Tuning a minibinder against a YCII-related protein

The target was a YCII-related domain-containing protein, or one domain of it: MGFSHSTYLAFGVHVPQDQFQTDEFAQETAWLDTVINQTEGLDSSRLGYLSAGDYDRDELFLTASEPGERLEVELGSFMVLAEVDTEGRAEAIKALAEAAGYTGLSEPGWLVVPDCS

The starting binder had 68 residues: QPVAAYVEPDPEAPNVPRIRLAKDIAEQEPIPLWAVDPDSGRRYLVAWLEVRDGEARVRVDEEYRPAQ

The site lay mostly on the target's beta strands. Binder strand 2 made backbone hydrogen bonds with target Trp110 and Val112, while strand 5 paired with the stretch from Gly76 to Leu81. Binder side chains covered nearby nonpolar target residues, including Leu9, Phe78 and Leu111. Every structure and change in binding we will discuss was computed, and none was measured. Each variant was compared with the working design, meaning the best so far.

We begin with R57M+D61N, whose predicted affinity fell far below that of the starting design. Binder Arg57 had rested against target Phe78, and binder Asp61 had made a backbone hydrogen bond with target Gly76. The variant could not be placed reliably, so neither substitution could be singled out.

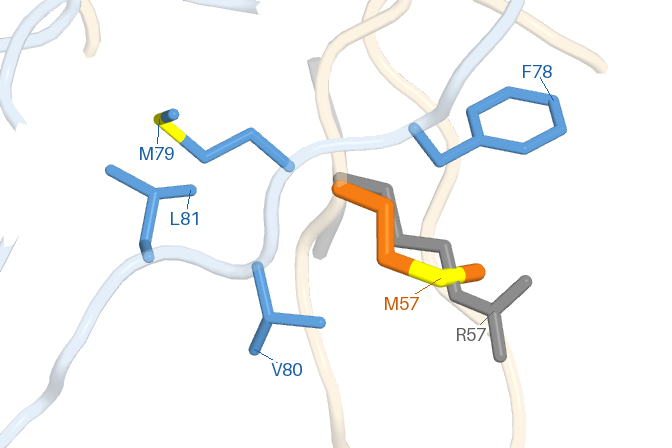
R57M is shown near target Phe78 and Val80, with the old side chain gray, the new one orange and the target's residues blue. The close-ups each come from a single predicted structure, whose polar contacts are dashed; a bond that most other predictions lack is treated as absent in the text.

R18K+Y44F came out about even in predicted affinity and was not kept. Like the arginine, binder Lys18 lay against target Leu111 and bonded to the Glu107 backbone, though it lost the bond to Pro108. That bond was probably dispensable. Neither ring at binder position 44 made a lasting contact.

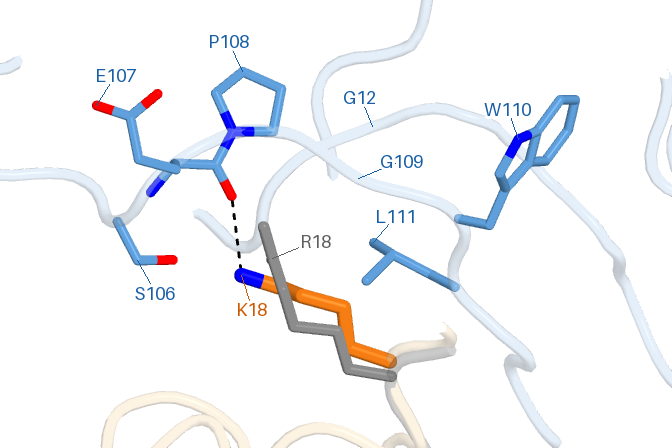
R18K is shown beside target Glu107, Pro108 and Leu111.

With D37W+E55M, the complex was predicted to be much less stable. Binder Asp37, in strand 3, had made no persistent contact, while Glu55, in strand 5, had leaned on target Val80. Both substitutions replaced a charge with a hydrophobic group, but no dependable structure emerged to explain the loss.

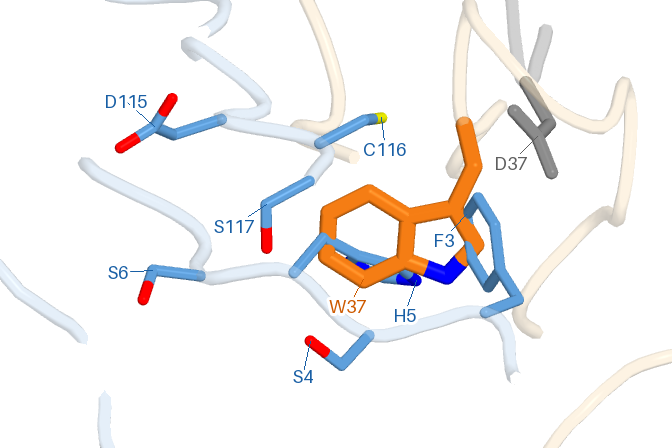
D37W is laid onto the earlier design's pose, near target His5, Asp115 and Cys116.

The Y44Q+V58E variant was expected to bind far less strongly, and its position on the target was uncertain. Binder Tyr44 had no regular partner, but Val58 had nestled against target Leu9 and Val112. Burying a carboxylate among such nonpolar groups is costly, which made V58E the likelier cause.

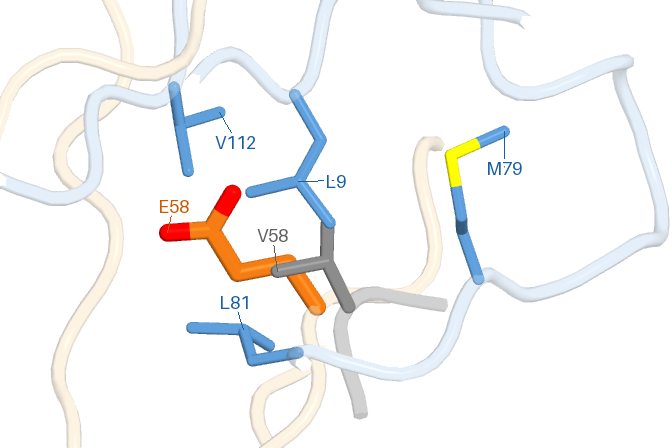
V58E is laid onto the earlier design's pose, among target Leu9, Met79, Leu81 and Val112.

For L33E+E55Q, computed affinity declined sharply, leaving no trustworthy arrangement of the complex. Binder Leu33 had covered target Val112, and binder Glu55 had touched target Val80. Glutamine keeps roughly the shape of glutamate, so the new charge near Val112 seemed more suspect, though it was not tested alone.

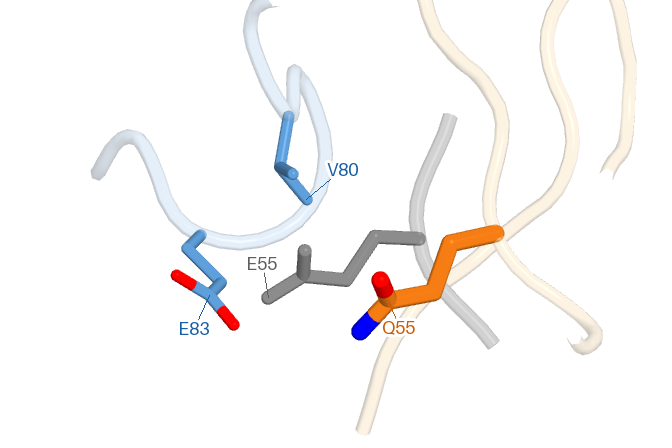
E55Q is shown with target Val80 and Glu83.

R59T+Y64I came out far behind the working design in predicted affinity. Binder Arg59 had lain against target Phe78, while binder Tyr64 had touched target His5 and hydrogen-bonded to Thr7. Threonine lacks arginine's reach and isoleucine lacks tyrosine's hydroxyl, but the new contacts could not be established.

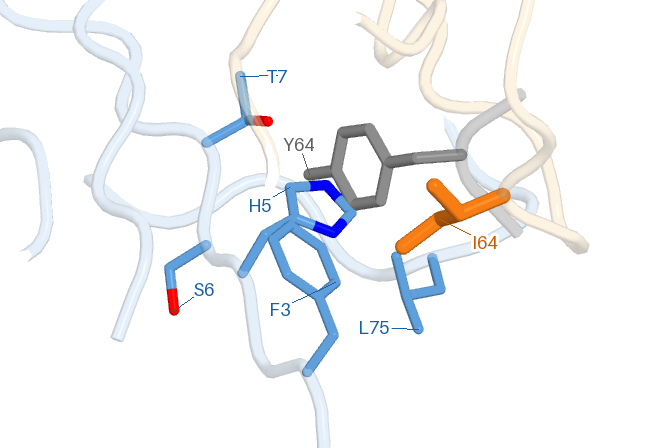
Y64I is shown near target His5, Thr7 and Leu75.

With P17N+P38L, the modelled complex was much more stable, and this became the working design. Binder Asn17 kept proline's backbone bond to target Val112 but gave up its packing. In a binder loop, Pro38 had made no lasting contact, whereas Leu38 packed against target Asp54 and Arg57 and made a backbone hydrogen bond to Asp54. The binder's own Arg57 also reached target Val80, while its Arg18 lost the bond to target Pro108. The new loop contact plausibly drove the gain, although the substitutions were never separated.

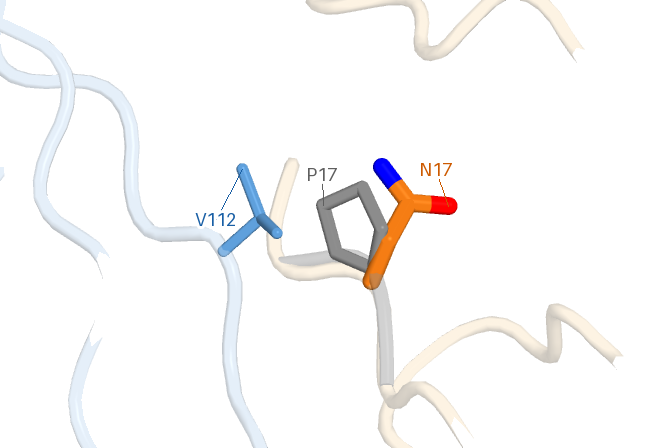
P17N is shown beside target Val112.

The D10N+R57P variant was predicted to bind much more weakly, with no reliable placement. Binder Asp10 had only grazed target His14 and Leu111, but binder Arg57 had spanned target Phe78 and Val80. Proline lacks an amide hydrogen and restricts the backbone, so it may have distorted strand 5.

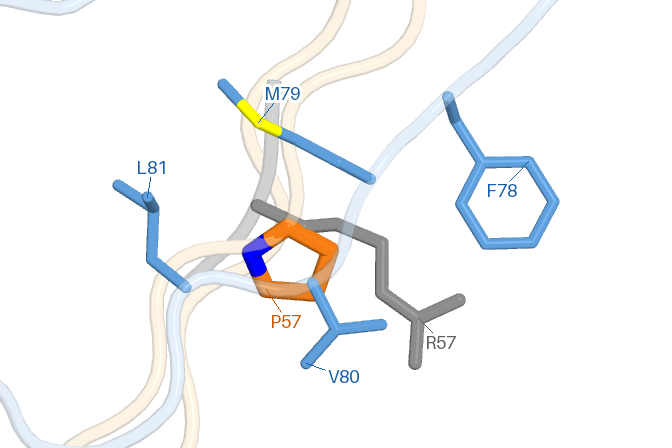
R57P is shown along target Phe78 through Leu81.

In silico, the affinity of E55W+D61E dropped steeply. Binder Glu55 had touched target Val80, and binder Asp61 had bonded to the target's Gly76 backbone. A bulky ring and a longer acid might have disturbed opposite ends of the strand pairing, but the modelled complex was too uncertain to tell.

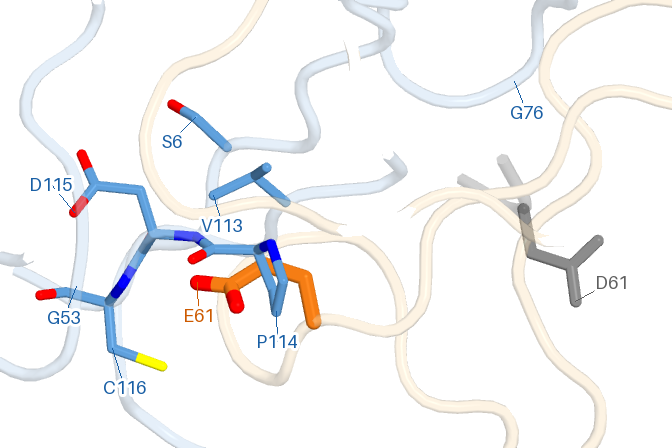
D61E is laid onto the earlier design's pose, with target Ser6, Gly76 and Pro114.

L21A+D37T came out behind in predicted affinity. Binder Leu21 had packed against target Leu81 and Glu83, whereas the short alanine scarcely reached Leu81. Binder Asp37 had touched target Met1 and sat near the like charge of Asp54; threonine only brushed Tyr55. Binder Trp34 gained contacts, but Leu38 lost its hold on target Asp54 and Arg57. The lost packing apparently outweighed any relief from repulsion.

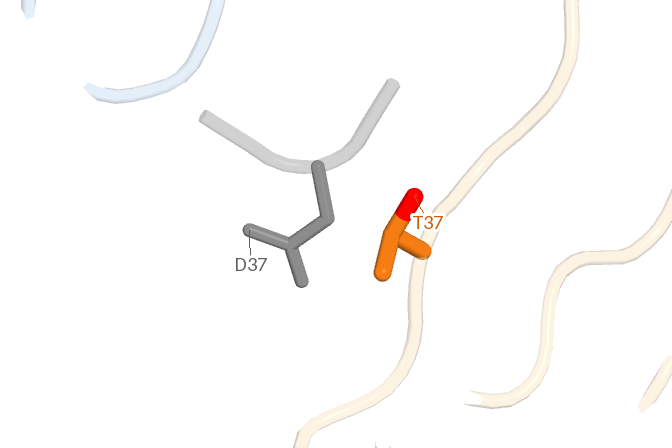
D37T is shown with the old binder laid onto the new pose and no target residue close enough to draw.

With E12F+D39A, the complex was computed to be about as stable as before, and the working design stayed. Binder Phe12 touched target Pro16, as glutamate had in that design. Binder Ala39 lost aspartate's salt bridge to target Arg57, while binder Tyr44 gained target Cys116. Either the bridge contributed little or the other changes offset its loss.

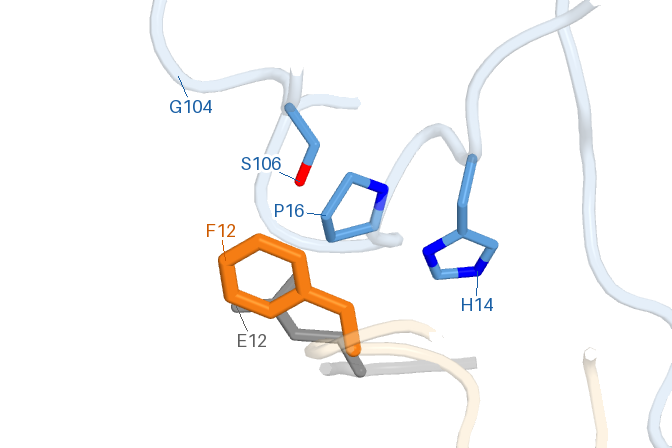
E12F is shown near target His14 and Pro16.

The A56I+E62D variant was expected to bind about as strongly and was also set aside. Binder Ile56 preserved alanine's backbone bond and packing with target Leu81, and either acid at binder position 62 merely skimmed target Leu75 and Gly76. Binder Arg57 slipped off target Val80. The extra bulk seemed tolerated, but found no new partner.

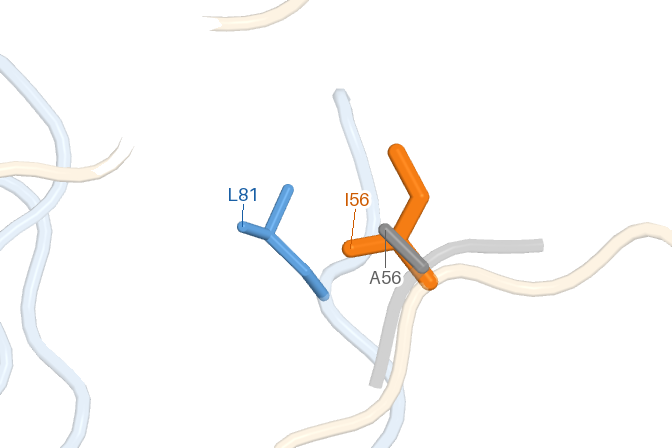
A56I is shown beside target Leu81.

For L21Q+L33F, predicted affinity declined. Binder Phe33 still covered target Val112, as leucine had, but binder Gln21 lost target Leu81 and hardly reached Glu83. Elsewhere, binder Arg18 switched its hydrogen bond from target Glu107 to Ser106, and binder Tyr44 and Tyr64 added packing. As with alanine, losing leucine's nonpolar fit at position 21 was a plausible cause.

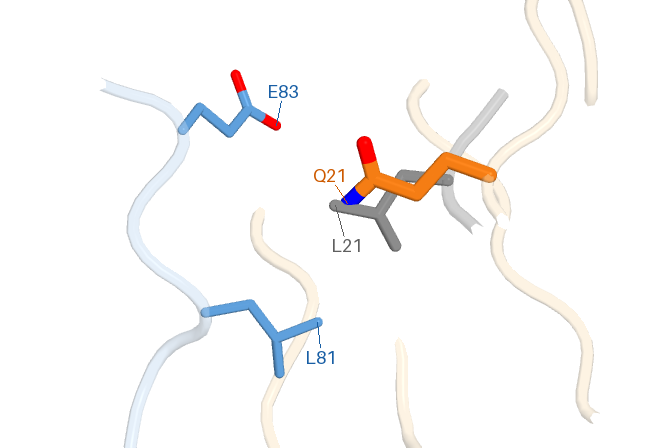
L21Q is shown with target Leu81 and Glu83.

A4P+E12G came out ahead in predicted affinity, and both substitutions entered the working design. Binder position 4 made no persistent contact before or after. Binder Gly12 gave up glutamate's packing on target Pro16 and only brushed His14. The contacts did not explain the gain, though proline and glycine can both change the shapes a loop prefers.

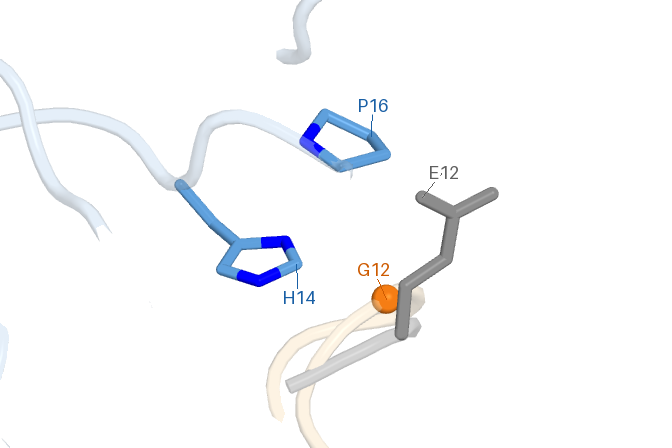
E12G is shown near target His14 and Pro16.

With A56L+V58L, the modelled complex was less stable. Both binder positions kept their backbone bonds, with Leu56 still against target Leu81 and Leu58 against target Leu9 and Val112. Binder Ala13, Leu21 and Tyr64 even gained contacts, so no lost interaction accounted for the result. Since isoleucine had been tolerated at 56, crowding at 58 was one possibility.

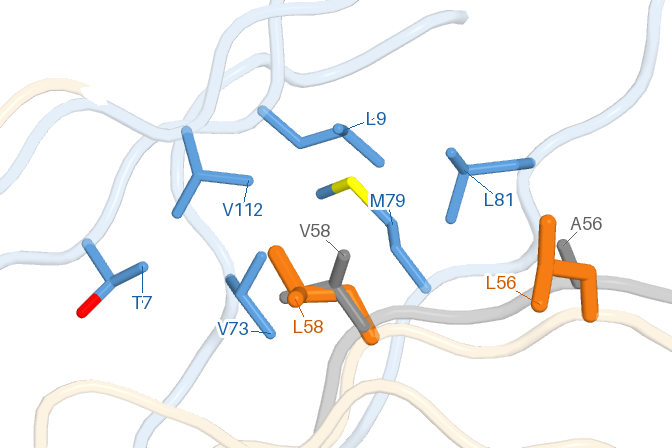
V58L and A56L are shown among target Leu9, Met79, Leu81 and Val112.

The L21Y+D37I variant was predicted to bind less strongly. Binder Tyr21 kept target Leu81, bonded to its backbone and exchanged Glu83 for Trp110. Binder Ile37 removed the like charge near target Asp54 but found no partner. Binder Trp34 gained packing, while Leu38 lost target Arg57 and binder Val46 lost target Thr7 and Pro114. The larger ring or the altered strand 3 may have shifted how the binder sat.

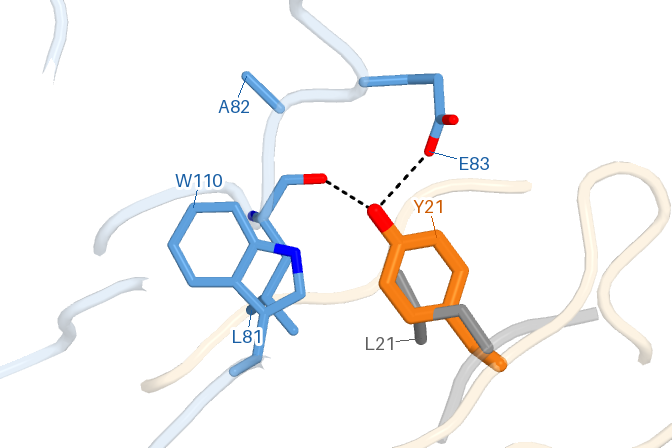
L21Y is shown near target Leu81, Glu83 and Trp110.

In silico, the affinity of I19L+R59Y fell below that of the working design. Binder Leu19 retained isoleucine's contacts with target Leu81 and Val112 and its backbone bond to Trp110, and added packing on Trp110. Binder Tyr59 kept target Phe78 and added Gly76 and Ser77. These contacts left the decline unexplained, though beta-branched isoleucine generally suits a strand better than leucine.

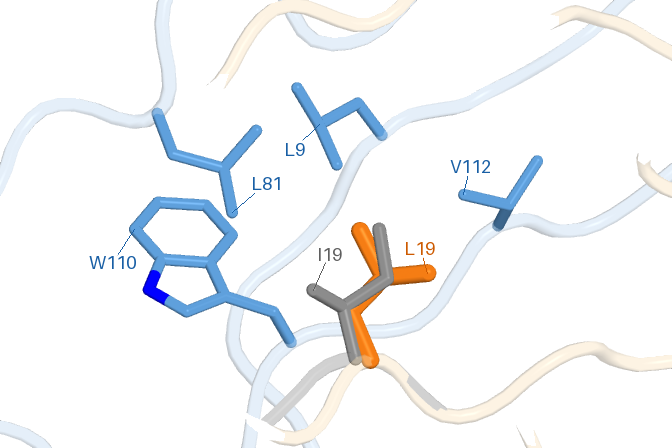
I19L is shown among target Leu9, Leu81, Trp110 and Val112.

The best design overall carried A4P+E12G+P17N+P38L and was predicted to bind far more strongly than the start: QPVPAYVEPDPGAPNVNRIRLAKDIAEQEPIPLWAVDLDSGRRYLVAWLEVRDGEARVRVDEEYRPAQ

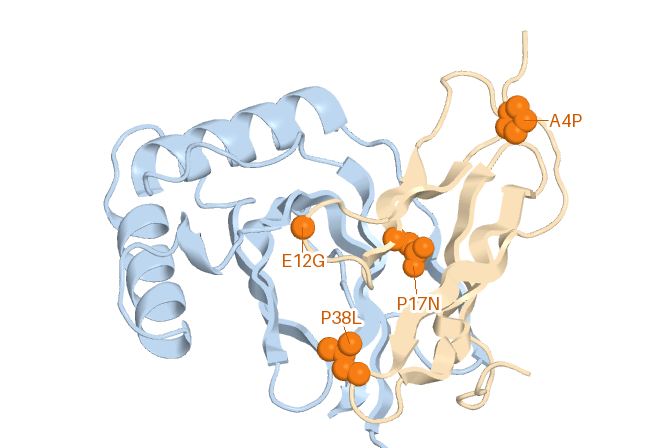
The final complex is shown with the target pale blue, the binder pale orange and the side chains that differ from the start as orange spheres.

So what did this target want? The predictions favored two binder strands paired with its backbone and bearing closely fitting nonpolar side chains. On strand 2, Val16 met target Phe61, Leu111 and Val113, and Ile19 met target Leu81 and Val112. On strand 5, Val58 met target Leu9 and Val112, Val60 met target Val73 and Leu75, and the long arginines at 57 and 59 lay against target Phe78.

Around that core, the favored binder had leucine at 21, 33 and 38, the last reaching target Asp54 and Arg57. Its Leu38 arrived with Asn17, and Pro4 with Gly12, so the credit belonged to each pair. Lysine at 18 and isoleucine at 56 appeared acceptable.

The predictions argued against charge at binder positions 33 and 58, proline within strand 5, and replacing Leu21. Every variant altering binder Asp37, Glu55 or Asp61 also fared worse, though always alongside another substitution. Extra bulk and added contacts were no guarantee of better predicted binding, which was best served by preserving the snug strand core.